The target is the mycofactocin system glycosyltransferase from Coprococcus.

Target sequence: MKIDVIIPVYRPTEKLHKVLYRLCRQTHLPEQIILLHTRDGIKLDVSVCKDRVSVTEIPILEKEFDHGRTREQGIWMSDADIVVMMTQDAVPADPFLLEKLSEVLNEHPDAVAAYARQIPDQNCGLLEKYTRVFNYPPKSQIKSQKDLPKLGIKTYFCSNVCAAYRRGVYLELGGFPHPVIFNEDLIFAAGAIQNGWKIIYKADARVIHSHEYTYRELIRRNFDQGVSQACHPEIFEKVKSEKEGIHLICTLVKKLLKERKYLQIIQLFVESGCKYLGYQMGKHYRQLPESFIMKLTMNHNYWRGRNDEDA

Starting minibinder sequence: SRKEAIRAYKKASVLIVLDLLAAGDDGREAYRRAEEAAEEAKKRFSPEEAAELGEQLRRIIELNLNQ

The predicted pose of the binder on its target:
């Protein structure tokens, strides 16, 4: 099956060079890499792909960026059987990433998507490392509607950090929601599973991806998460995500106590408090003044369109 | 190659359409250019490839107009 890779790009770091370098040296080469470049005044250096893989760069106006719509433009630019969504900082861990994602979709024609394992960066902090390991276990999983009682919201989890989609079925299912503030991948996966499709976690398809967030960034990010959940009650009223968060905290506390990492336990509770505060404010955003929303959100474009519609 | 030629033509056509939309076109000129691109593609590529290009251009225009 033919593969195109789609990467939204905005103010990239040196990691994008590594991403492109390793994508151009996969055992299953993509037919092209589509860069959806939001204008940032930066000229992209794609010379690492020269004579290996075609690169298509499409400009995106900053005010027009949307997590669902922008990625869907990449889908329409593509004519491949499989489209792989990647973030600009999701570095392939080895040459087999695209082969593994393609193979699992080929082996399971009733699956619409397969997402990769996110391995923590060596330089990330201890809490981020442990959280990533908790969320991305070493065993692959095929998820369907039957898994809802056991997995809850995790049944619908899919991450556009690195996820392969069967392009034809993606389009048949209506694609990503837009406009969307957050969770375009999870929302698509929920609809897919509800229509009898499967979502696959492929643990041996690996990318190096982790983020360090300040406490303010944790509040702001989780504000957008809360807004997303308030906008999609058809998904999030049926399954609660708070139980999984408590399970993570308990698991990490046990591990940190065993390792005598007491300062990190304090950090864990502070970070969890920031996440909860942001999340609760986002869930109740309709009760907040617009100026306060604009200070908290990390996705200002999402709100600009809503104001125009109100006028 | 043939695949590279189609890809280059699609990219050029998309950039023209995006430039029109960025300049304030309400879709009228963008859709007309999409139809022209599909008709011109029939001279160089198969009817199926030209029809697919036309559909892809139309969908990209819709995404940018419907926000």
């Amino acid at each position: 099956m033919k593969i195109d890779v789609i990467i939204p790009v905005y103010r990239p770091t040196e990691k994008l060079h590594k991403v492109l370098y390793r994508l151009c040296r996969q055992t299953h080469l993509p037919e092209q890499i589509i860069l959806l470049h939001t204008r940032d005044g930066i000229k992209l250096d794609v010379s690492v792909c020269k004579d290996r893989v075609s690169v298509t760069e499409i400009p995106i106006l900053e005010k027009e960026f949307d997590h669902g719509r922008t990625r869907e433009q990449g889908i329409w630019m593509s004519d491949a059987d499989i489209v792989v969504m990647m973030t600009q900082d999701a570095v392939p861990a080895d040459p087999f990433l695209l082969e593994k994602l393609s193979e699992v979709l080929n082996e399971h024609p009733d699956a619409v998507a397969a997402y990769a394992r996110q391995i923590p960066d060596q330089n990330c902090g201890l809490l981020e490392k442990y959280t990533r390991v908790f969320n991305y276990p070493p065993k692959s999983q095929i998820k369907s509607q039957k898994d809802l009682p056991k997995l809850g919201i995790k049944t619908y989890f899919c991450s556009n950090v690195c996820a392969a989609y069967r392009r034809g079925v993606y389009l048949e299912l209506g694609g990503f929601p837009h406009p969307v503030i957050f969770n375009e991948d999870l929302i698509f996966a929920a609809g897919a599973i509800q229509n009898g499709w499967k979502i696959i976690y492929k643990a041996d398809a690996r990318v190096i991806h982790s983020h360090e967030y300040t406490y303010r960034e944790l509040i702001r990010r989780n504000f957008d998460q809360g807004v997303s959940q308030a906008c999609h009650p058809e998904i999030f009223e049926k399954v609660k995500s708070e139980k999984e968060g408590i399970h993570l905290i308990c698991t990490l506390v046990k591990k940190l106590l065993k390792e005598r990492k007491y300062l990190q336990i304090i950090q864990l509770f502070v970070e969890s408090g920031c996440k909860y505060l942001g999340y609760q404010m986002g869930k109740h955003y309709r009760q907040l003044p617009e100026s306060f929303i604009m200070k908290l959100t990390m996705n200002h474009n999402y709100w600009r369109g809503r104001n125009d519609e109100d006028a | 190659s043939r695949k590279e030629a189609i890809r280059a033509y699609k990219k050029a056509s998309v950039l023209i359409v995006l430039d029109l939309l960025a300049a304030g076109d309400d879709g009228r000129e963008a859709y007309r250019r999409a139809e022209e691109a599909a008709e011109e593609a029939k001279k160089r590529f198969s009817p199926e490839e030209a029809a697919e290009l036309g559909e892809q251009l139309r969908r990209i225009i819709e995404l940018n107009l419907n926000q």

Every structure and binding outcome here is a computed prediction, with no laboratory measurement behind it.

What happens when the starting binder, our first baseline, receives Y9F and A22R? Both sit in helix 1, where Tyr9 has no lasting target contact and Ala22 just grazes the target's Leu61. The pair is predicted to weaken binding sharply. No reliable bound arrangement emerges, and this design cannot separate the effects of the two replacements.

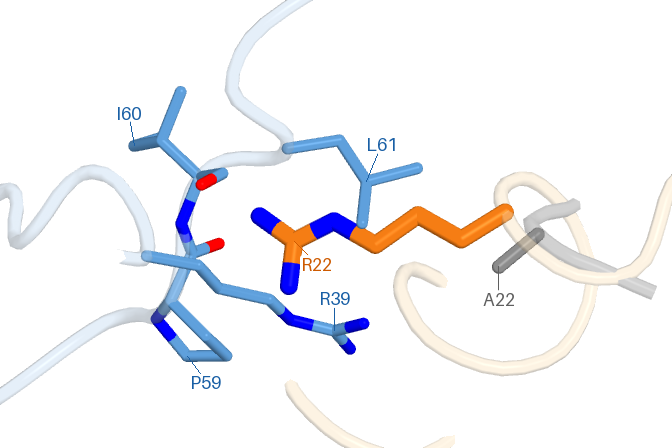
A22R is overlaid on the earlier pose, with the old side chain gray, the new one orange, and target residues Arg39, Pro59, Ile60 and Leu61 blue. Dashes in these pictures mark polar contacts in a single prediction; a bond that most other predictions lack is treated as absent in the text.

How does A22R fare alone, replacing the small alanine beside the target's Leu61? It too is predicted to diminish binding greatly, again leaving the binder's placement uncertain. The arginine is enough to cause the setback in this sequence, though there are no dependable contacts to explain why.

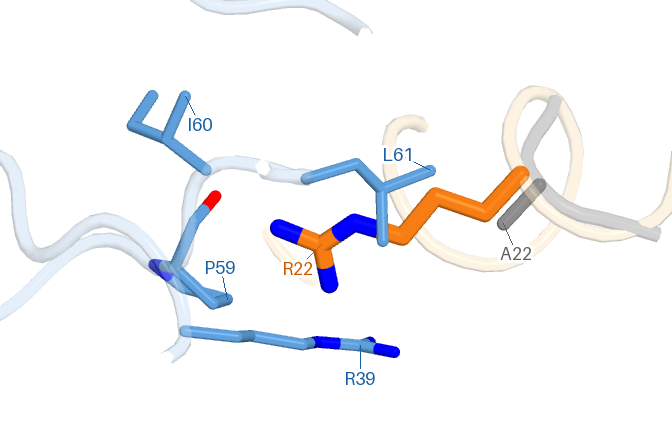
A22R is laid onto the earlier pose near target residues Arg39, Pro59, Ile60 and Leu61.

What does I60Q do in helix 3, where the binder's Ile60 rests against the target's Trp76 and Met77? This replacement is predicted to weaken binding severely, and no convincing complex forms. A polar amide is probably a poor substitute for a branched hydrocarbon against these two hydrophobic side chains.

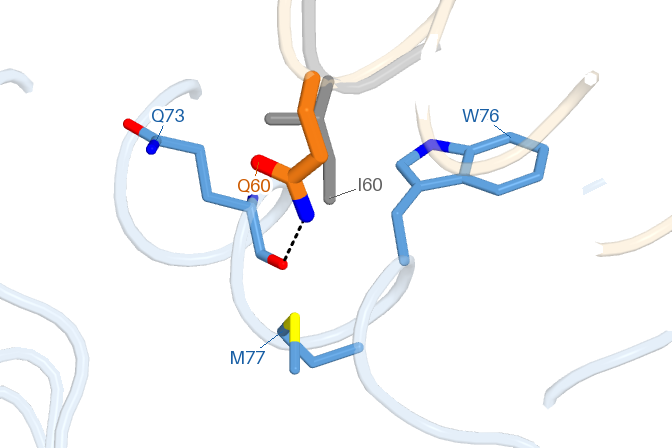
I60Q is shown with the target's Gln73, Trp76 and Met77.

Next door, the binder's Arg59 also lies against the target's Trp76, so what follows from R59L? The change is predicted to diminish binding steeply, with no well-defined docking. Arginine can lay its long chain and flat, charged tip along an aromatic ring, a fit that the shorter leucine may be unable to copy.

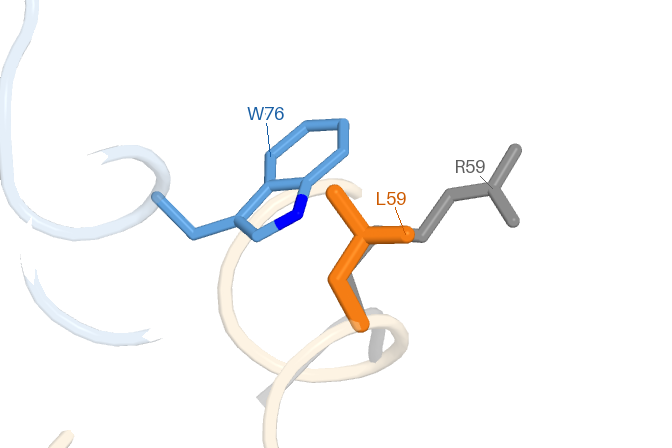
R59L is superimposed on the earlier pose beside the target's Trp76.

What comes of combining R7S and N64H? In helix 1, Arg7 leans on the target's Gln32 and Ser54 and hydrogen-bonds to the former, while Asn64 in helix 3 hydrogen-bonds to the target's Gln73. The combination is predicted to weaken binding greatly, and the binder finds no trustworthy position. Serine may be too short, or histidine the wrong shape, but neither is tested alone.

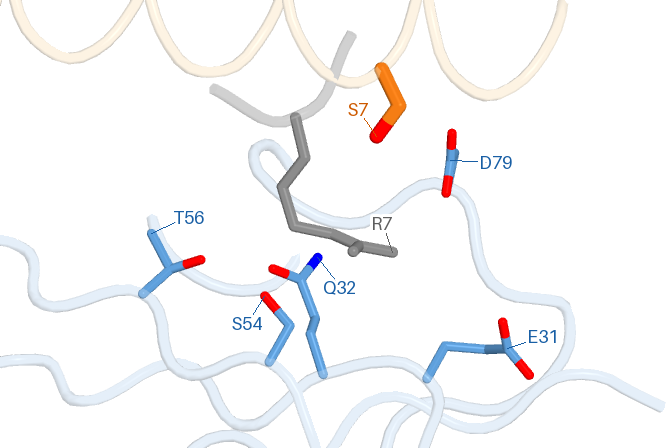
R7S appears among target residues Glu31, Gln32, Ser54, Thr56 and Asp79.

What if I6R accompanies A22R? Ile6, in helix 1, has no consistent target partner, and Ala22 only brushes the target's Leu61. This design is predicted to strengthen binding greatly and becomes the baseline. Arg22 forms a salt bridge with the target's Glu64, hydrogen-bonds to the backbone of its Pro59 and rests on its Leu61.

Arg6 only skims the target's Asp79, but that aspartate gains a salt bridge from the binder's Lys10 and a hydrogen bond from its Gln56, while the binder's like-charged Glu52 also comes close. Since A22R alone fares poorly, Arg6 may help settle the binder where Arg22 can reach its partners. What I6R would do alone is unknown.

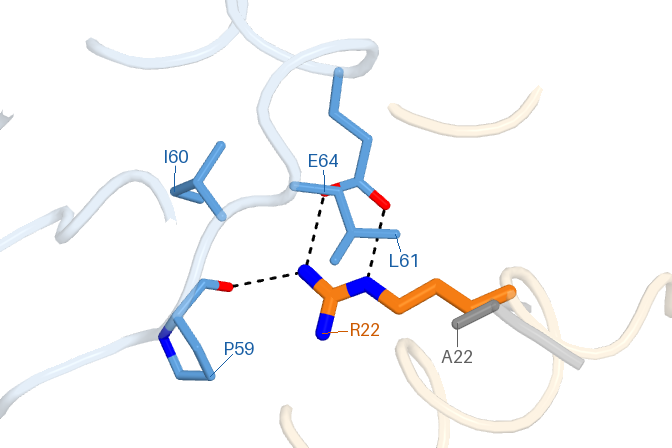
A22R is shown with target residues Pro59, Ile60, Leu61 and Glu64.

What is the effect of I16S, at a helix 1 isoleucine with no sustained target contact? It is predicted to boost binding, and joins I6R and A22R in the baseline. Ser16 makes no sustained contact either. Elsewhere, the binder's Lys11 gains a hydrogen bond to the backbone of target Glu57, while its Arg7 loses the one to target Gln32. The benefit seems indirect, perhaps from a small shift in how the helix sits.

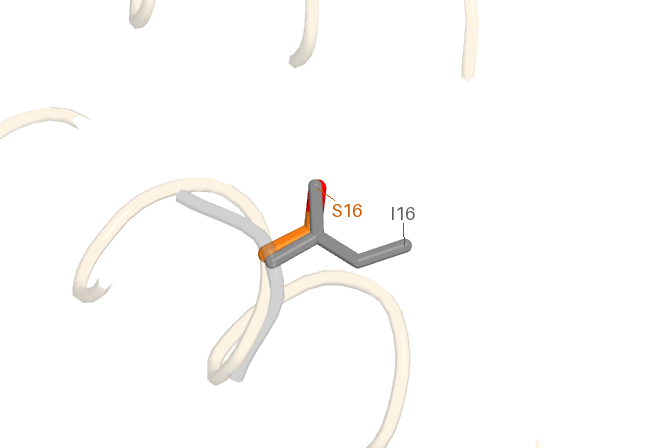
I16S is shown with no target residue close enough to draw.

How does the binder respond to K10N? Lys10, in helix 1, lies against the target's Met77, hydrogen-bonds to that residue's backbone and pairs with the target's Asp79. The replacement is predicted to diminish binding drastically. Asn10 keeps no stable contact and the binder docks differently, suggesting that lysine's reach and charge help hold it in place.

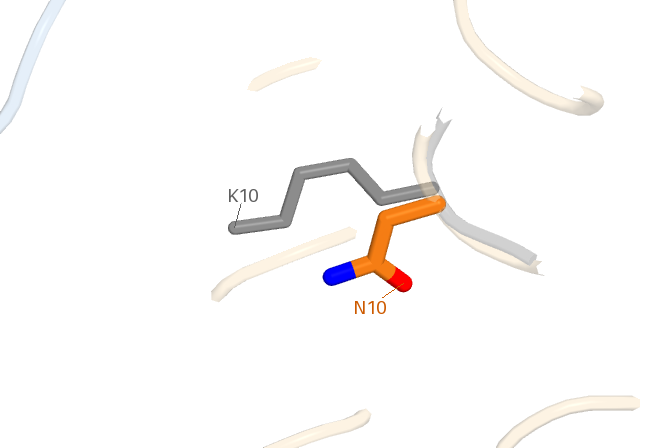
K10N is shown with the old binder laid onto the new pose and no target residue within drawing range.

What about R22H? The binder's Arg22 engages the target's Pro59 backbone, Leu61 and Glu64, although it sits near the target's positive Arg39. Histidine here is predicted to weaken binding. It touches Pro59 and Leu61 but loses the salt bridge and hydrogen bond, plausibly because it is shorter and mostly neutral. The binder's Lys11 and Gln56 also lose hydrogen bonds to the target backbone, while Lys10 gains one.

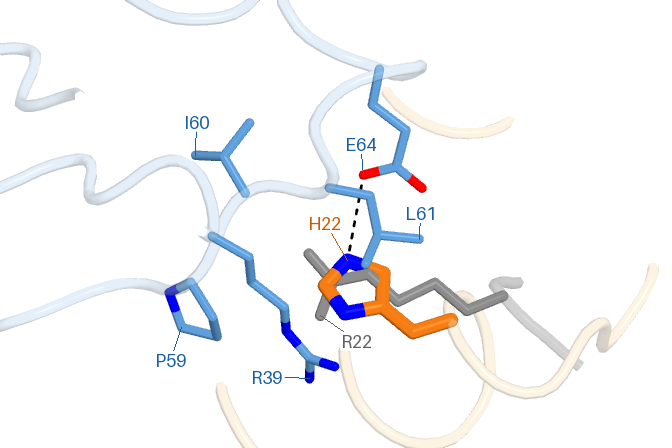
R22H is drawn beside the target's Arg39, Pro59, Ile60, Leu61 and Glu64.

Where does R7V lead, given that the binder's Arg7 now lies across the target's Gln32 and Ser54 and hydrogen-bonds to the serine? The swap is predicted to diminish binding by a wide margin. Val7 makes only glancing contact with those two and the target's Thr56, so it is probably too short to span the gap.

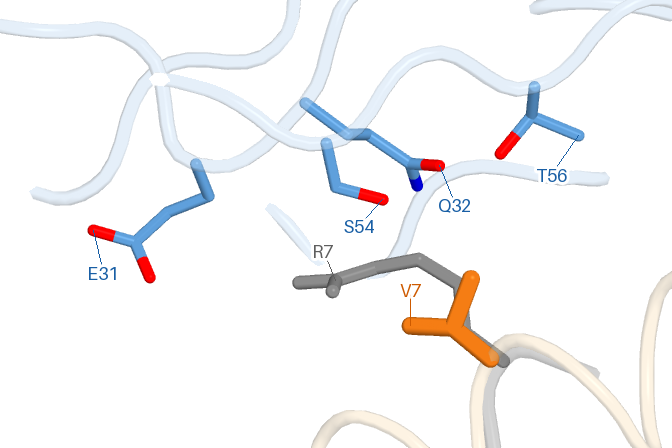
R7V is shown with target residues Glu31, Gln32, Ser54 and Thr56.

What do R59V and L63R do together in helix 3? Arg59 covers the target's Trp76, and Leu63 nestles among the target's Arg69, Glu72, Gln73 and His178. The design is predicted to weaken binding severely and yields no credible complex. Valine may cover the ring poorly, or Arg63 may be repelled by Arg69, but the two effects cannot be told apart.

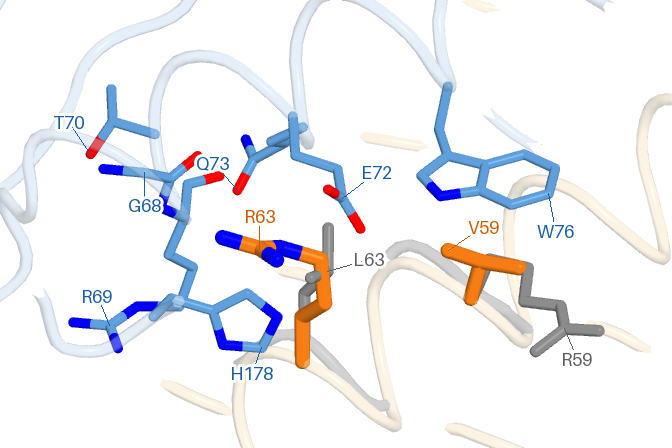
L63R and R59V are overlaid on the earlier pose, with target residues including Arg69, Glu72, Gln73, Trp76 and His178.

And K11F with L63E? In helix 1, Lys11 touches the target's Thr56 and bonds to its Glu57 backbone, while Leu63 occupies the niche beside the target's Glu72. This pairing is predicted to diminish binding greatly, leaving the docking unresolved. Both designs with a charge at position 63 fare badly, hinting that the niche prefers a nonpolar occupant, but each carries a second replacement.

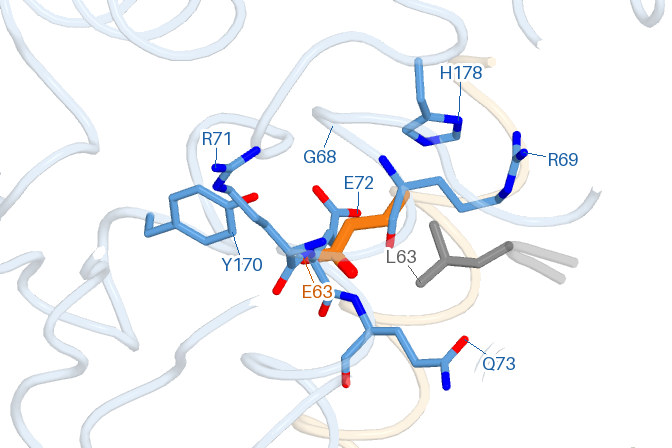
L63E is laid onto the earlier pose among target residues including Arg69, Glu72, Gln73 and His178.

What does Q56R bring? Gln56, in helix 3, rests on the target's Trp76 and hydrogen-bonds to its Asp79 and to the backbone of its Trp76 and Ser78. Arginine is predicted to weaken binding. It keeps both backbone bonds and forms a salt bridge with Asp79, but also approaches the target's Arg167, whose repulsion may outweigh the gain.

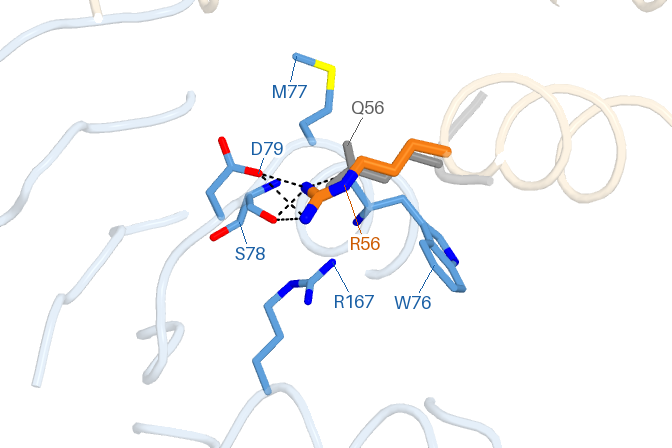
Q56R appears with the target's Trp76, Met77, Ser78, Asp79 and Arg167.

How do R6K and Q56A compare with the baseline, where Arg6 grazes the target's Asp79 and Gln56 makes those hydrogen bonds? They are predicted to leave binding about the same and are not kept. Ala56 retains only the contact with target Trp76. Lys6 takes over the Asp79 salt bridge from Lys10, which now bonds to the Trp76 backbone. The binder's Glu55 also meets Trp76, and its Glu52 no longer crowds Asp79, so gains and losses may cancel.

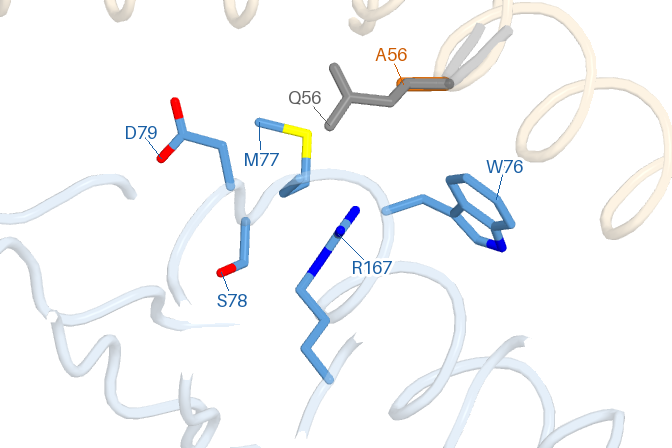
Q56A is shown beside target residues Trp76, Met77, Ser78, Asp79 and Arg167.

What happens with Q67N at the binder's C-terminal tip, where Gln67 lies against the target's Arg69? The replacement is predicted to leave binding essentially unchanged, and the baseline stays. The shorter Asn67 has no regular partner, which suggests that this contact contributes little.

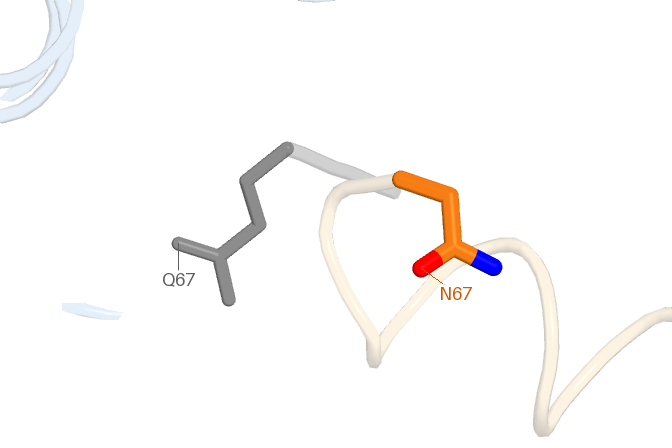
Q67N is shown with the old binder laid onto the new pose and no target residue near enough to include.

What results from K11Y plus R22K? The binder's Lys11 meets the target's Thr56 and Glu57, and its Arg22 meets the target's Pro59, Leu61 and Glu64. Together they are predicted to diminish binding sharply. Tyr11 preserves lysine's contacts and adds target Met77, while the binder's Arg7 stops resting on target Ser54. Lys22 still touches Leu61 and remains near the target's Arg39, but loses Pro59 and Glu64. That loss echoes R22H and is a likely cause, though tyrosine may share the blame.

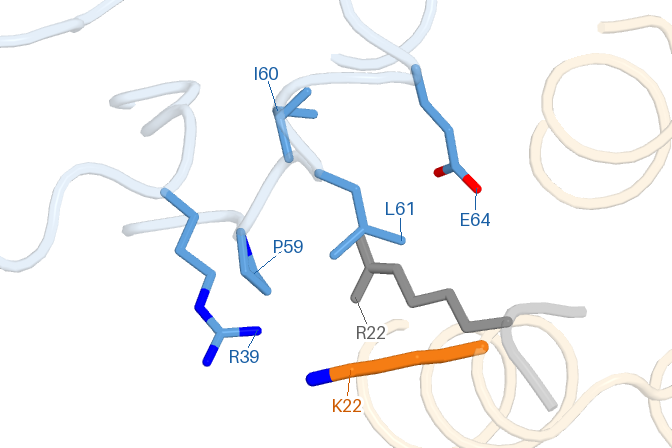
R22K is drawn with target residues Arg39, Pro59, Ile60, Leu61 and Glu64.

How does N64K play out in helix 3, where Asn64 hydrogen-bonds to the target's Gln73? It is predicted to weaken binding greatly. Lys64 trades that bond for a salt bridge with the target's Glu64. Since this glutamate already partners the binder's Arg22, a second charge may add too little to repay the lost bond.

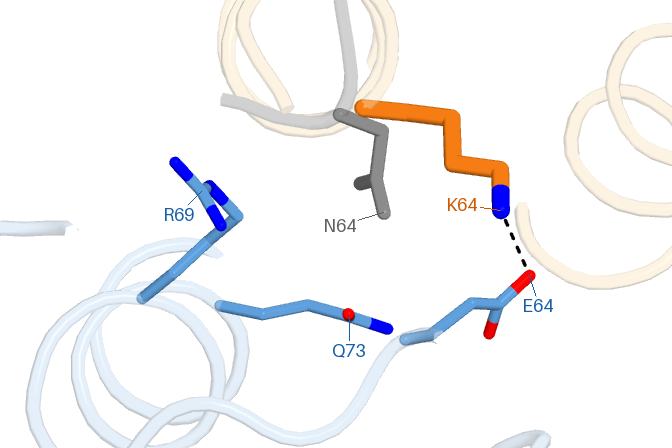
N64K is shown with the target's Glu64, Arg69 and Gln73.

The best design in the series carries I6R, I16S and A22R, a combination that is predicted to strengthen binding greatly over the start.

Its sequence is: SRKEARRAYKKASVLSVLDLLRAGDDGREAYRRAEEAAEEAKKRFSPEEAAELGEQLRRIIELNLNQ

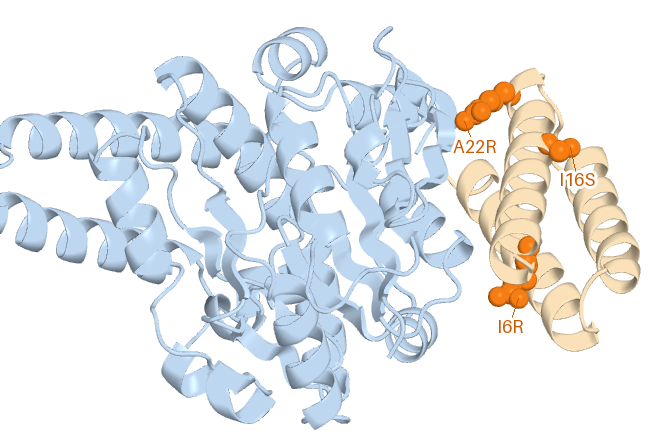
The whole final complex shows the target in pale blue and the binder in pale orange, with side chains that differ from the start as orange spheres.

For this target, the predictions favor two helices that pair nonpolar contacts with long, positively charged side chains. On binder helix 1, they favor Arg7 reaching the target's Gln32 and Ser54, and Lys10 engaging its Met77 and Asp79. The binder's Lys11, Val14 and Leu15 cover target Thr56, Met77 and Pro59 respectively, though none is tested alone. Arginine is preferred at binder position 22, linking the target's Pro59 backbone and Glu64, but it does well only in designs that also have arginine or lysine at position 6. Away from the interface, serine is favored over isoleucine at 16.

On binder helix 3, the predictions favor Arg59 and a hydrophobic Ile60 against the target's Trp76, a neutral Asn64 bonded to its Gln73, and probably a nonpolar Leu63. Position 67 looks tolerant, and 56 accepts alanine when R6K comes with it. They argue against shortening the binder's side chains at 7, 10, 22 or 59, making 60 polar, and putting a positive charge at 56 or 64, where even a new salt bridge comes with weaker predicted binding.